The target was a Parcubacteria group protein annotated as the addiction module antitoxin RelB, or possibly one domain of it. Its site combined helical surfaces, acidic residues on strands and the C-terminal tail.

Target sequence: MAQPQTGVEIKYHPLVFRVDIPKLDKAVRERIKISIEKKLAIAPLLYGIPLRNELRPLRKVRIGDYRILFLLEDMEVFIIAIGNRKEIYKLTKKRIQVYTIW

The binder was an antibody Fv, its heavy chain (HC) and light chain (LC) each numbered sequentially.

Starting design: VH: DVQLQQSGAELVRPGASVKLSCKASGYTETHVIVHWVKQTPVHGLEWIGAINLKRGGAAYSQKFKGKATKTADKSSSTAYMELRSLTSEDSAVYYCTINFRSNILFAYWGQGTLVTVSS VL: DIVMTQSPKSMSMSVGERVTLSCKASENIYDILSWYQQKPEQSPKLLIYGASSRYTGVPDRFTGSGSATDFTLTLSSVQAEDLADYYCGQDYDSPRTFGAGTKLELK

Modelled complex:
């Protein structure tokens, strides 16, 4: 049987808590918190959908009209951006450039 | 404590190239991002770009694309920046500063490297 | 690019006086702003981050405030050791940009 728990670390881009989370309605914040705790912290490969092109090797989780974009590396989930699907990909490209995450 | 040691002053002629270095030590974080900042009296502090010491990924300010190239040596925790086709406008003090993936602050700065381009 | 505008360009003060420096951003940067001190022949030193948080070891006389586009740095009682150039810098967007600085001179 597969192990039910792995040692997944969750880390955040600095602007997630300072910019992204404050923009969200309280209900959306709670749904995102639950998704991080119940999906990303447990099985990021299972729940994270691979992105293509210039955003490879990032992954996303969908939460209604919102997305969590993250990098998975050595059992660490690095959450880069959280936001509305209409703007999140452009925002993420800017953040990668500013902080040289790769 | 975190320390950034930069290479020494450079006196060079127009058209030449120079390679500056910044060695980071005293940290335990897995990812260290080294930034380069130019300072002149005319333009003040200008961000040039950055490189991730672990992965080698680099970003450049649009103004400095084509002028500056950044590389890294992970084993020695050293970032390099080469400035090419030097002109008098490249005369400046060049600083390195760092942040970590989870911290955006420019809390640690190198001592600066003076580059003088003269004919 | 986000333009950071500082004022005044310079000022002369006596020890013990209250000083207020201004920094304005050309667009909303939330509270993602830092203040730096640079003494002659030295590197910039971080004083304030997140608009209002003092970095480790920074004296209580330094106070940062503001949000969105308008920010201030206040020294409640200037000391002789505060002779320096003061810069603001935004940490919000690429490229990171800095103000032109304010030179603080003591009489």
């Amino acid at each position: 049987m597969a192990q039910p728990q792995t040692g997944v670390e969750i880390k955040y881009h600095p602007l997630v808590f300072r910019v992204d989370i404050p923009k969200l309605d309280k209900a959306v914040r709670e749904r995102i918190k639950i998704s991080i705790e119940k999906k990303l912290a447990i099985a990021p490969l299972l729940y994270g959908i691979p992105l293509r092109n210039e955003l490879r090797p990032l992954r996303k989780v969908r939460i209604g009209d919102y997305r969590i974009l993250f990098l998975l590396e050595d059992m660490e989930v690095f959450i880069i951006a959280i936001g509305n699907r209409k703007e999140i990909y452009k925002l993420t490209k800017k953040r990668i450039q500013v902080y040289t995450i790769w | 404590d975190v320390q950034l040691q930069q290479s020494g002053a450079e006196l060079v002629r127009p058209g030449a190239s120079v390679k500056l270095s910044c060695k980071a030590s005293g940290y335990t974080e897995t990812h260290v991002i080294v930034h380069w900042v130019k300072q002149t009296p005319v333009h003040g502090l200008e961000w040039i770009g950055a490189i991730n010491l672990k992965r080698g990924g680099a970003a450049y300010s649009q103004k400095f694309k084509g002028k500056a190239t950044k590389t890294a040596d992970k084993s020695s925790s050293t970032a390099y920046m080469e400035l090419r086709s030097l002109t008098s406008e490249d005369s400046a003090v060049y600083y390195c500063t760092i942040n970590f993936r989870s911290n955006i602050l420019f809390a640690y700065w190198g001592q600066g490297t003076l580059v003088t381009v003269s004919s | 690019d986000i333009v950071m505008t500082q004022s005044p360009k310079s000022m002369s003060m006596s020890v013990g006086e209250r000083v207020t420096l201004s920094c304005k951003a050309s667009e909303n940067i939330y509270d993602i702003l830092s203040w730096y001190q640079q003494k002659p022949e030295q590197s910039p030193k971080l004083l304030i981050y997140g608009a209002s948080s003092r970095y480790t070891g920074v004296p209580d006389r330094f106070t940062g405030s503001g949000s969105a586009t308008d920010f201030t740095l206040t020294l409640s009682s200037v000391q002789a050791e505060d002779l320096a150039d003061y810069y603001c810098g935004q940490d919000y967007d690429s490229p990171r940009t800095f103000g032109a600085g304010t030179k603080l001179e003591l009489k």

No experiments were involved: every structure and binding effect here is a computational prediction.

Initially, HC H31, R55 and R101 converged on the target's E73, while HC N52 hydrogen-bonded to the tail backbone. LC Y30 and I32 covered the target's helix around V19, and LC D31 and D93 paired with its R18 and K94, respectively.

Following HC G56N, in CDR-H2, the binder was predicted to hold the target about as tightly as before. Glycine had only grazed the target's W102, and asparagine found no lasting partner, so the starting design stayed.

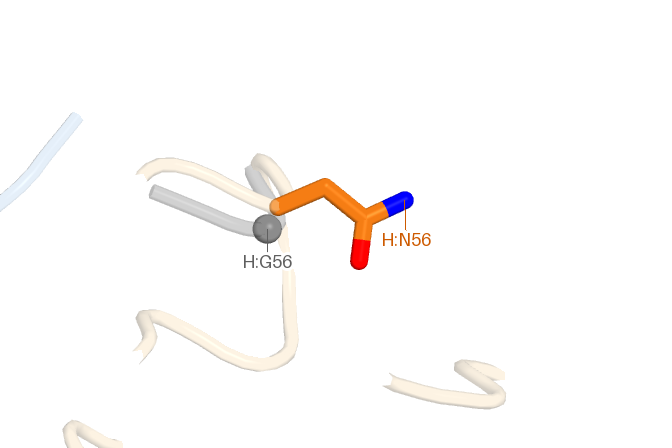
HC G56N, with no target residue near enough to draw; close-ups show old side chains in gray, new ones in orange and target residues in blue. In every panel, a dashed line is a polar contact in that particular model; only those that persist from model to model count as bonds in the text.

According to the prediction, the HC I51R variant, also in CDR-H2, bound much like the starting design and was set aside. Isoleucine had brushed the target's T100; arginine brushed I101. HC N52 gained a hydrogen bond to the target's W102 backbone while HC H31 lost its bond to E73, changes that may have offset each other.

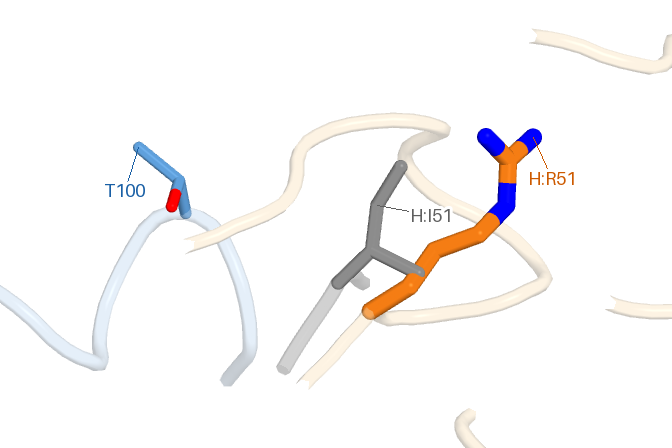
HC I51R beside the target's T100.

Modelling HC F106L, in CDR-H3, suggested better binding, making this the best design so far. Neither side chain touched the target steadily, so the effect was probably indirect, perhaps through how the loop settled. HC R101 exchanged a hydrogen bond to the target's I101 backbone for packing against that residue. The target's Y99 lost contact with HC I33 but gained a hydrogen bond from the LC Y92 backbone.

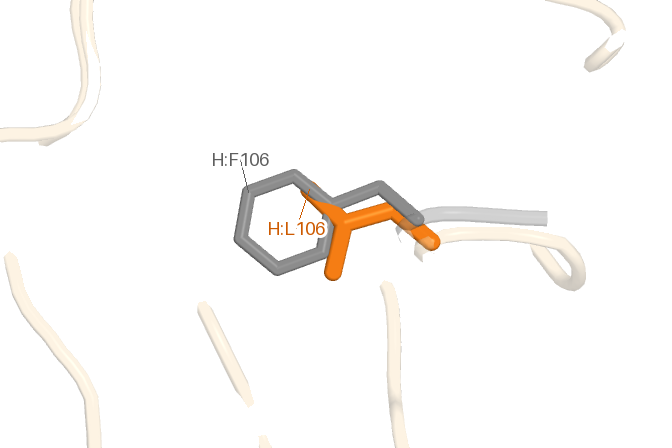
HC F106L, with no target residue near enough to draw.

The predicted outcome of HC N52A with HC R101H was a large loss of binding. In CDR-H2, asparagine had bonded to the backbone of the target's T100 and I101. In CDR-H3, arginine had formed salt bridges with E73 and E76 and lain against F78 and I101. Alanine lacks the amide, and histidine is shorter and mostly neutral. The variant could not be placed reliably on the target, however, and neither swap could be blamed alone.

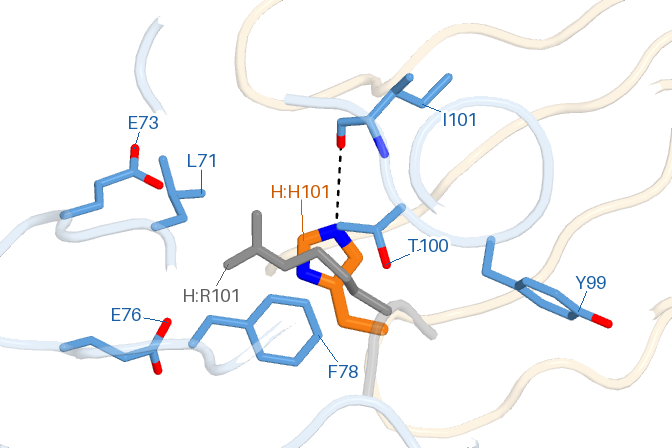
HC R101H among the target's E73, E76, F78 and I101.

The modelled interaction between the target and the HC R55Y variant suffered. Tyrosine preserved this CDR-H2 position's packing against the target's W102, but reduced the salt bridge with E73 to a hydrogen bond. The LC Y92 bond to Y99 also disappeared. Positive charge apparently mattered here.

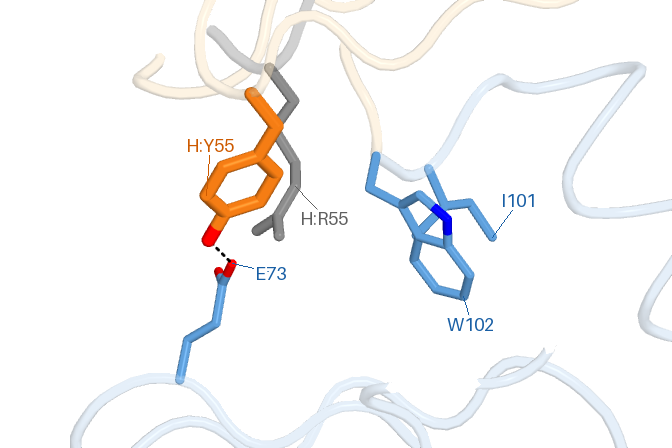
HC R55Y near the target's E73 and W102.

With HC H31R, in CDR-H1, the binder was expected to bind far less tightly. Histidine's hydrogen bond to the target's E73 became salt bridges with E73 and E76. Along the tail, HC N52 gained packing on I101, but HC R101 lost it, and T100 lost its contacts with HC I33 and N52. Another arginine may have crowded an acidic patch already served by HC R55 and R101.

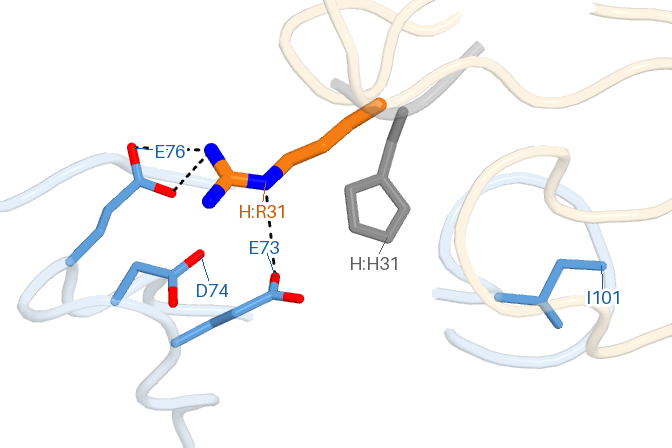
HC H31R facing the target's E73, D74 and E76.

The HC I33N variant, also in CDR-H1, was predicted to bind worse than the best design so far. Asparagine still rested against the target's T100 and added a hydrogen bond to the Y99 backbone, while HC R101 lost its packing on I101. The new bond may not have repaid the cost of stripping water from an amide.

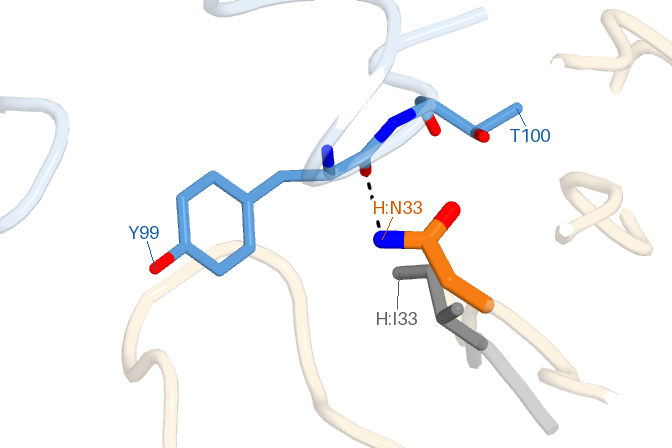
HC I33N beside the target's Y99 and T100.

Calculations on LC S94L, in CDR-L3, suggested poorer binding. Leucine lay against the target's V98 just as serine had, so its extra bulk brought no new partner. HC N52 lost its packing on W102, but the contacts offered no clear explanation.

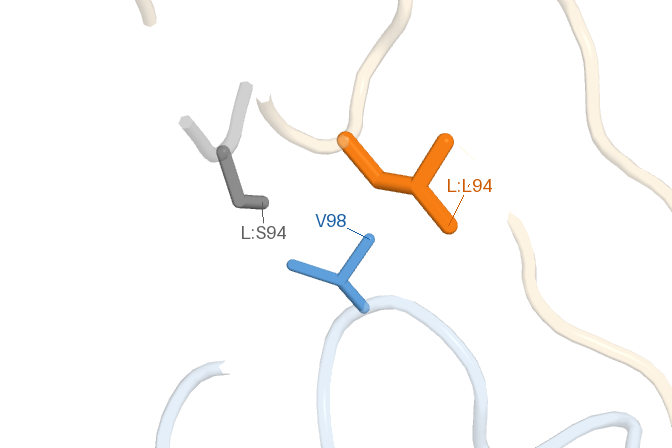
LC S94L next to the target's V98.

The computed result of the neighbouring swap, LC D93W, was a loss of binding. Tryptophan packed against the target's L91 and K94 but gave up aspartate's salt bridge to K94. Further packing appeared at the target's Q97, V98 and Y99, while the LC Y92 bond to Y99 vanished. Broader contact apparently did not replace the lost polar pairings.

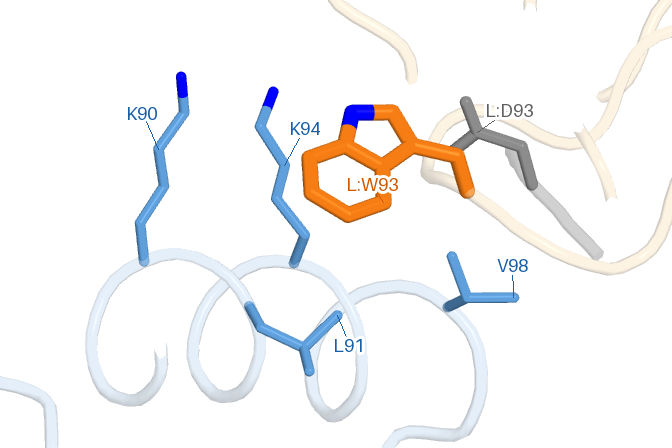
LC D93W near the target's L91 and K94.

The predicted interaction between the target and the HC S102D variant, in CDR-H3, weakened. Serine had skimmed the target's Y12, P14 and F78; aspartate skimmed only Y12 and P14. Despite new packing elsewhere on T100 and Q97, the LC Y92 bond to Y99 was again lost. An unpaired charge may have suited these largely nonpolar surroundings poorly.

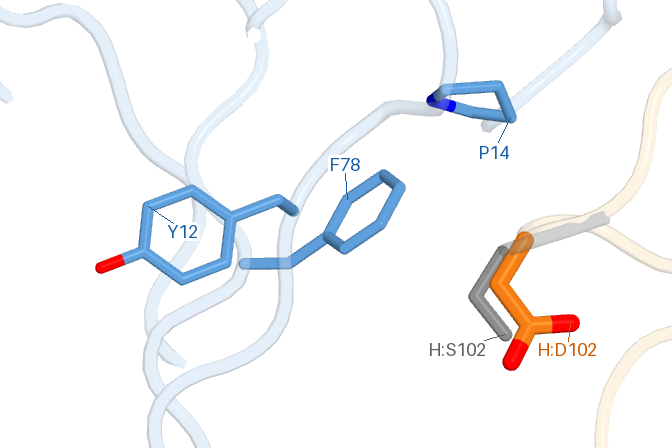
HC S102D near the target's Y12, P14 and F78.

Following HC N52F, the binder was expected to hold the target less tightly. Phenylalanine lay against the target's T100, I101 and W102, but could not reproduce asparagine's hydrogen bonds to their backbone at T100 and I101. The LC Y92 bond to Y99 went too. A wholly nonpolar ring seemed a poor partner for this stretch of backbone.

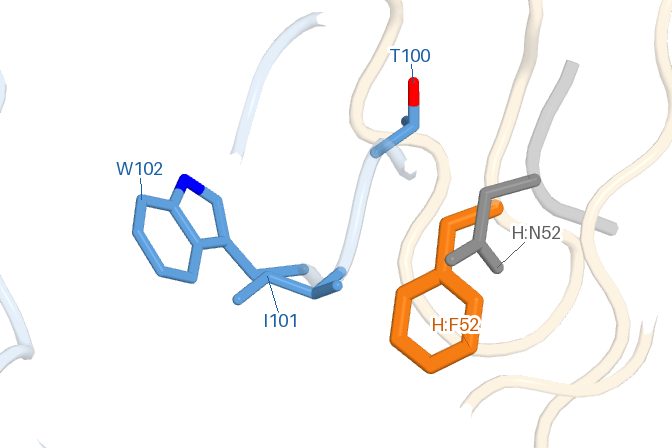
HC N52F against the target's T100, I101 and W102.

According to the prediction, the LC P95R variant, in CDR-L3, bound far better and became the best design so far. Proline had made no steady contact, whereas arginine lay against the target's Q97, and the binder shifted position. The target's K94 gained a salt bridge with LC E27 and a backbone-to-backbone hydrogen bond with LC S94, and HC I104 reached L15. Some HC packing on the tail was lost. Removing proline's ring may have let the loop refit, so the benefit need not have come from arginine's charge.

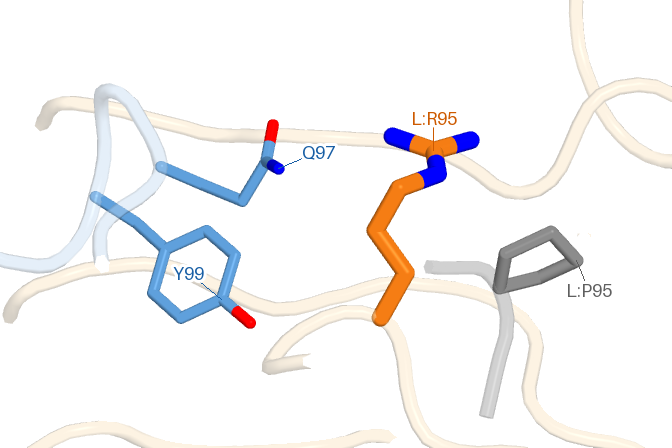
LC P95R near the target's Q97 and Y99, with the old binder overlaid on the new pose.

Modelling HC S102N suggested essentially unchanged binding, and the swap was not kept. Serine now grazed the target's Y12 and P14, and asparagine only P14. Tolerance of a neutral amide fitted the idea that aspartate's charge had been the difficulty, although the pose had since changed.

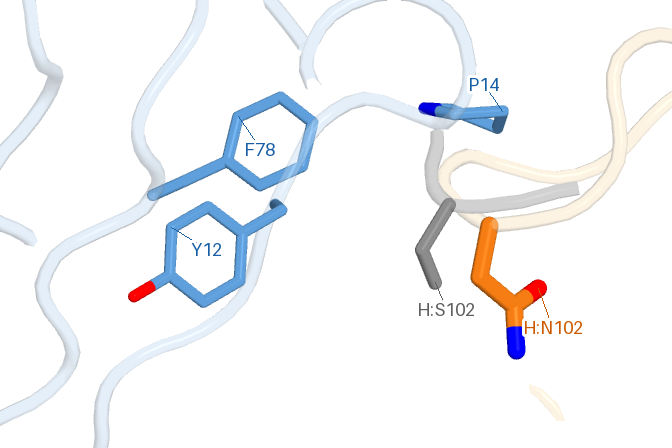
HC S102N near the target's Y12, P14 and F78.

The predicted outcome of LC D31N, in CDR-L1, was no real change in binding, so aspartate stayed. Its salt bridge with the target's R18 had dwindled to a glancing contact in the variant. That pairing evidently contributed little, perhaps because water competed for it.

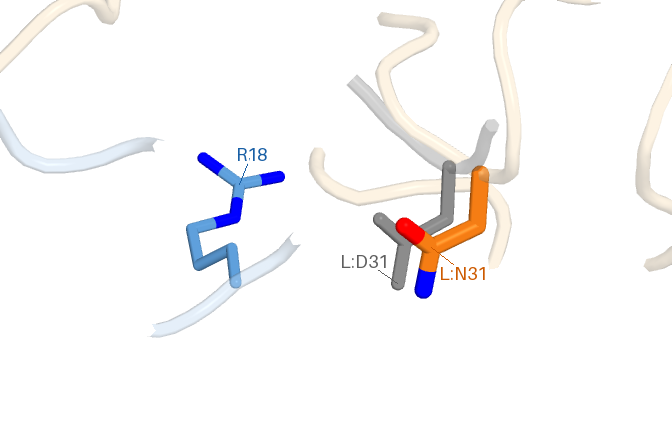
LC D31N beside the target's R18.

The modelled interaction benefited from HC N52H with HC K54R, both in CDR-H2, and both were carried forward. Asparagine, by then bonded to the target's Y99 backbone, gave way to a histidine packed against I101 and W102. Lysine had brushed E73, arginine made no lasting contact, and HC H31 lost its bond to E73. Histidine's smaller, more polar ring may have suited the tail better than phenylalanine's, but the pose differed and neither swap was tested alone.

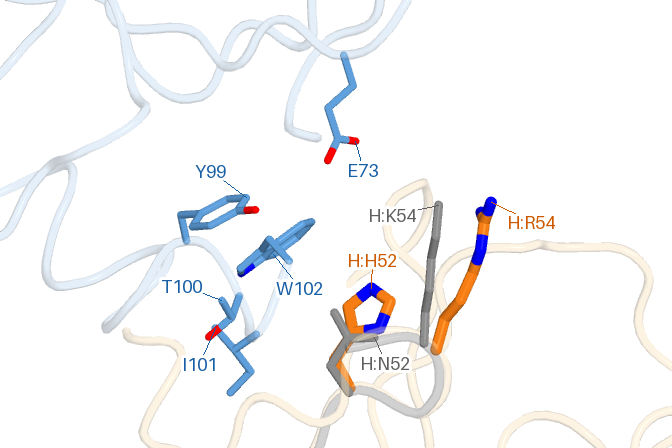
HC N52H and K54R near the target's E73, I101 and W102.

This variant was the best overall, combining HC N52H, K54R and F106L with LC P95R. It was predicted to bind far better than the starting design, with a confidently modelled interface.

Final design: VH: DVQLQQSGAELVRPGASVKLSCKASGYTETHVIVHWVKQTPVHGLEWIGAIHLRRGGAAYSQKFKGKATKTADKSSSTAYMELRSLTSEDSAVYYCTINFRSNILLAYWGQGTLVTVSS VL: DIVMTQSPKSMSMSVGERVTLSCKASENIYDILSWYQQKPEQSPKLLIYGASSRYTGVPDRFTGSGSATDFTLTLSSVQAEDLADYYCGQDYDSRRTFGAGTKLELK

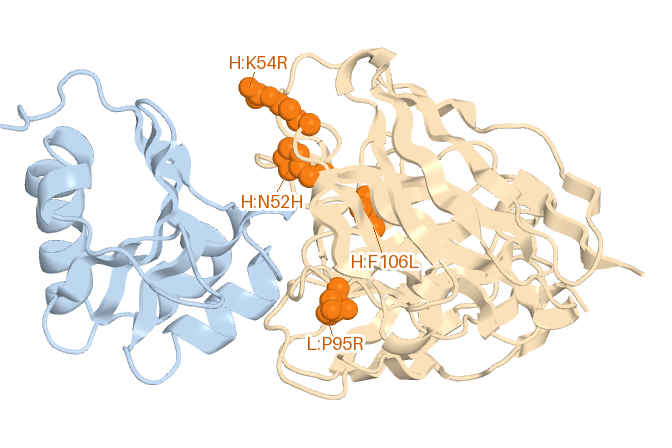
The final complex, with the target pale blue, the binder pale orange and side chains differing from the start as orange spheres.

For this target, the predictions favored arginines at HC 55 and 101, pairing with the acidic E73/E76 patch and packing against W102 and F78. The target's tail suited isoleucine at HC 33 and, alongside HC R54, histidine at HC 52. Its P14, L15 and V19 were covered by hydrophobic and aromatic side chains at HC 104 and LC 30, 32 and 92. Around its K94 and Q97, the favored arrangement had acids at LC 27 and 93, serine at LC 94 and arginine replacing proline at LC 95. Away from direct contact, leucine was preferred to phenylalanine at HC 106.

The predictions argued against another arginine at HC 31, an amide at HC 33, phenylalanine at HC 52, an acid at HC 102, leucine at LC 94, and exchanging the charges at HC 55 or LC 93 for aromatic rings. Added contacts often failed to help when established ones were given up for them.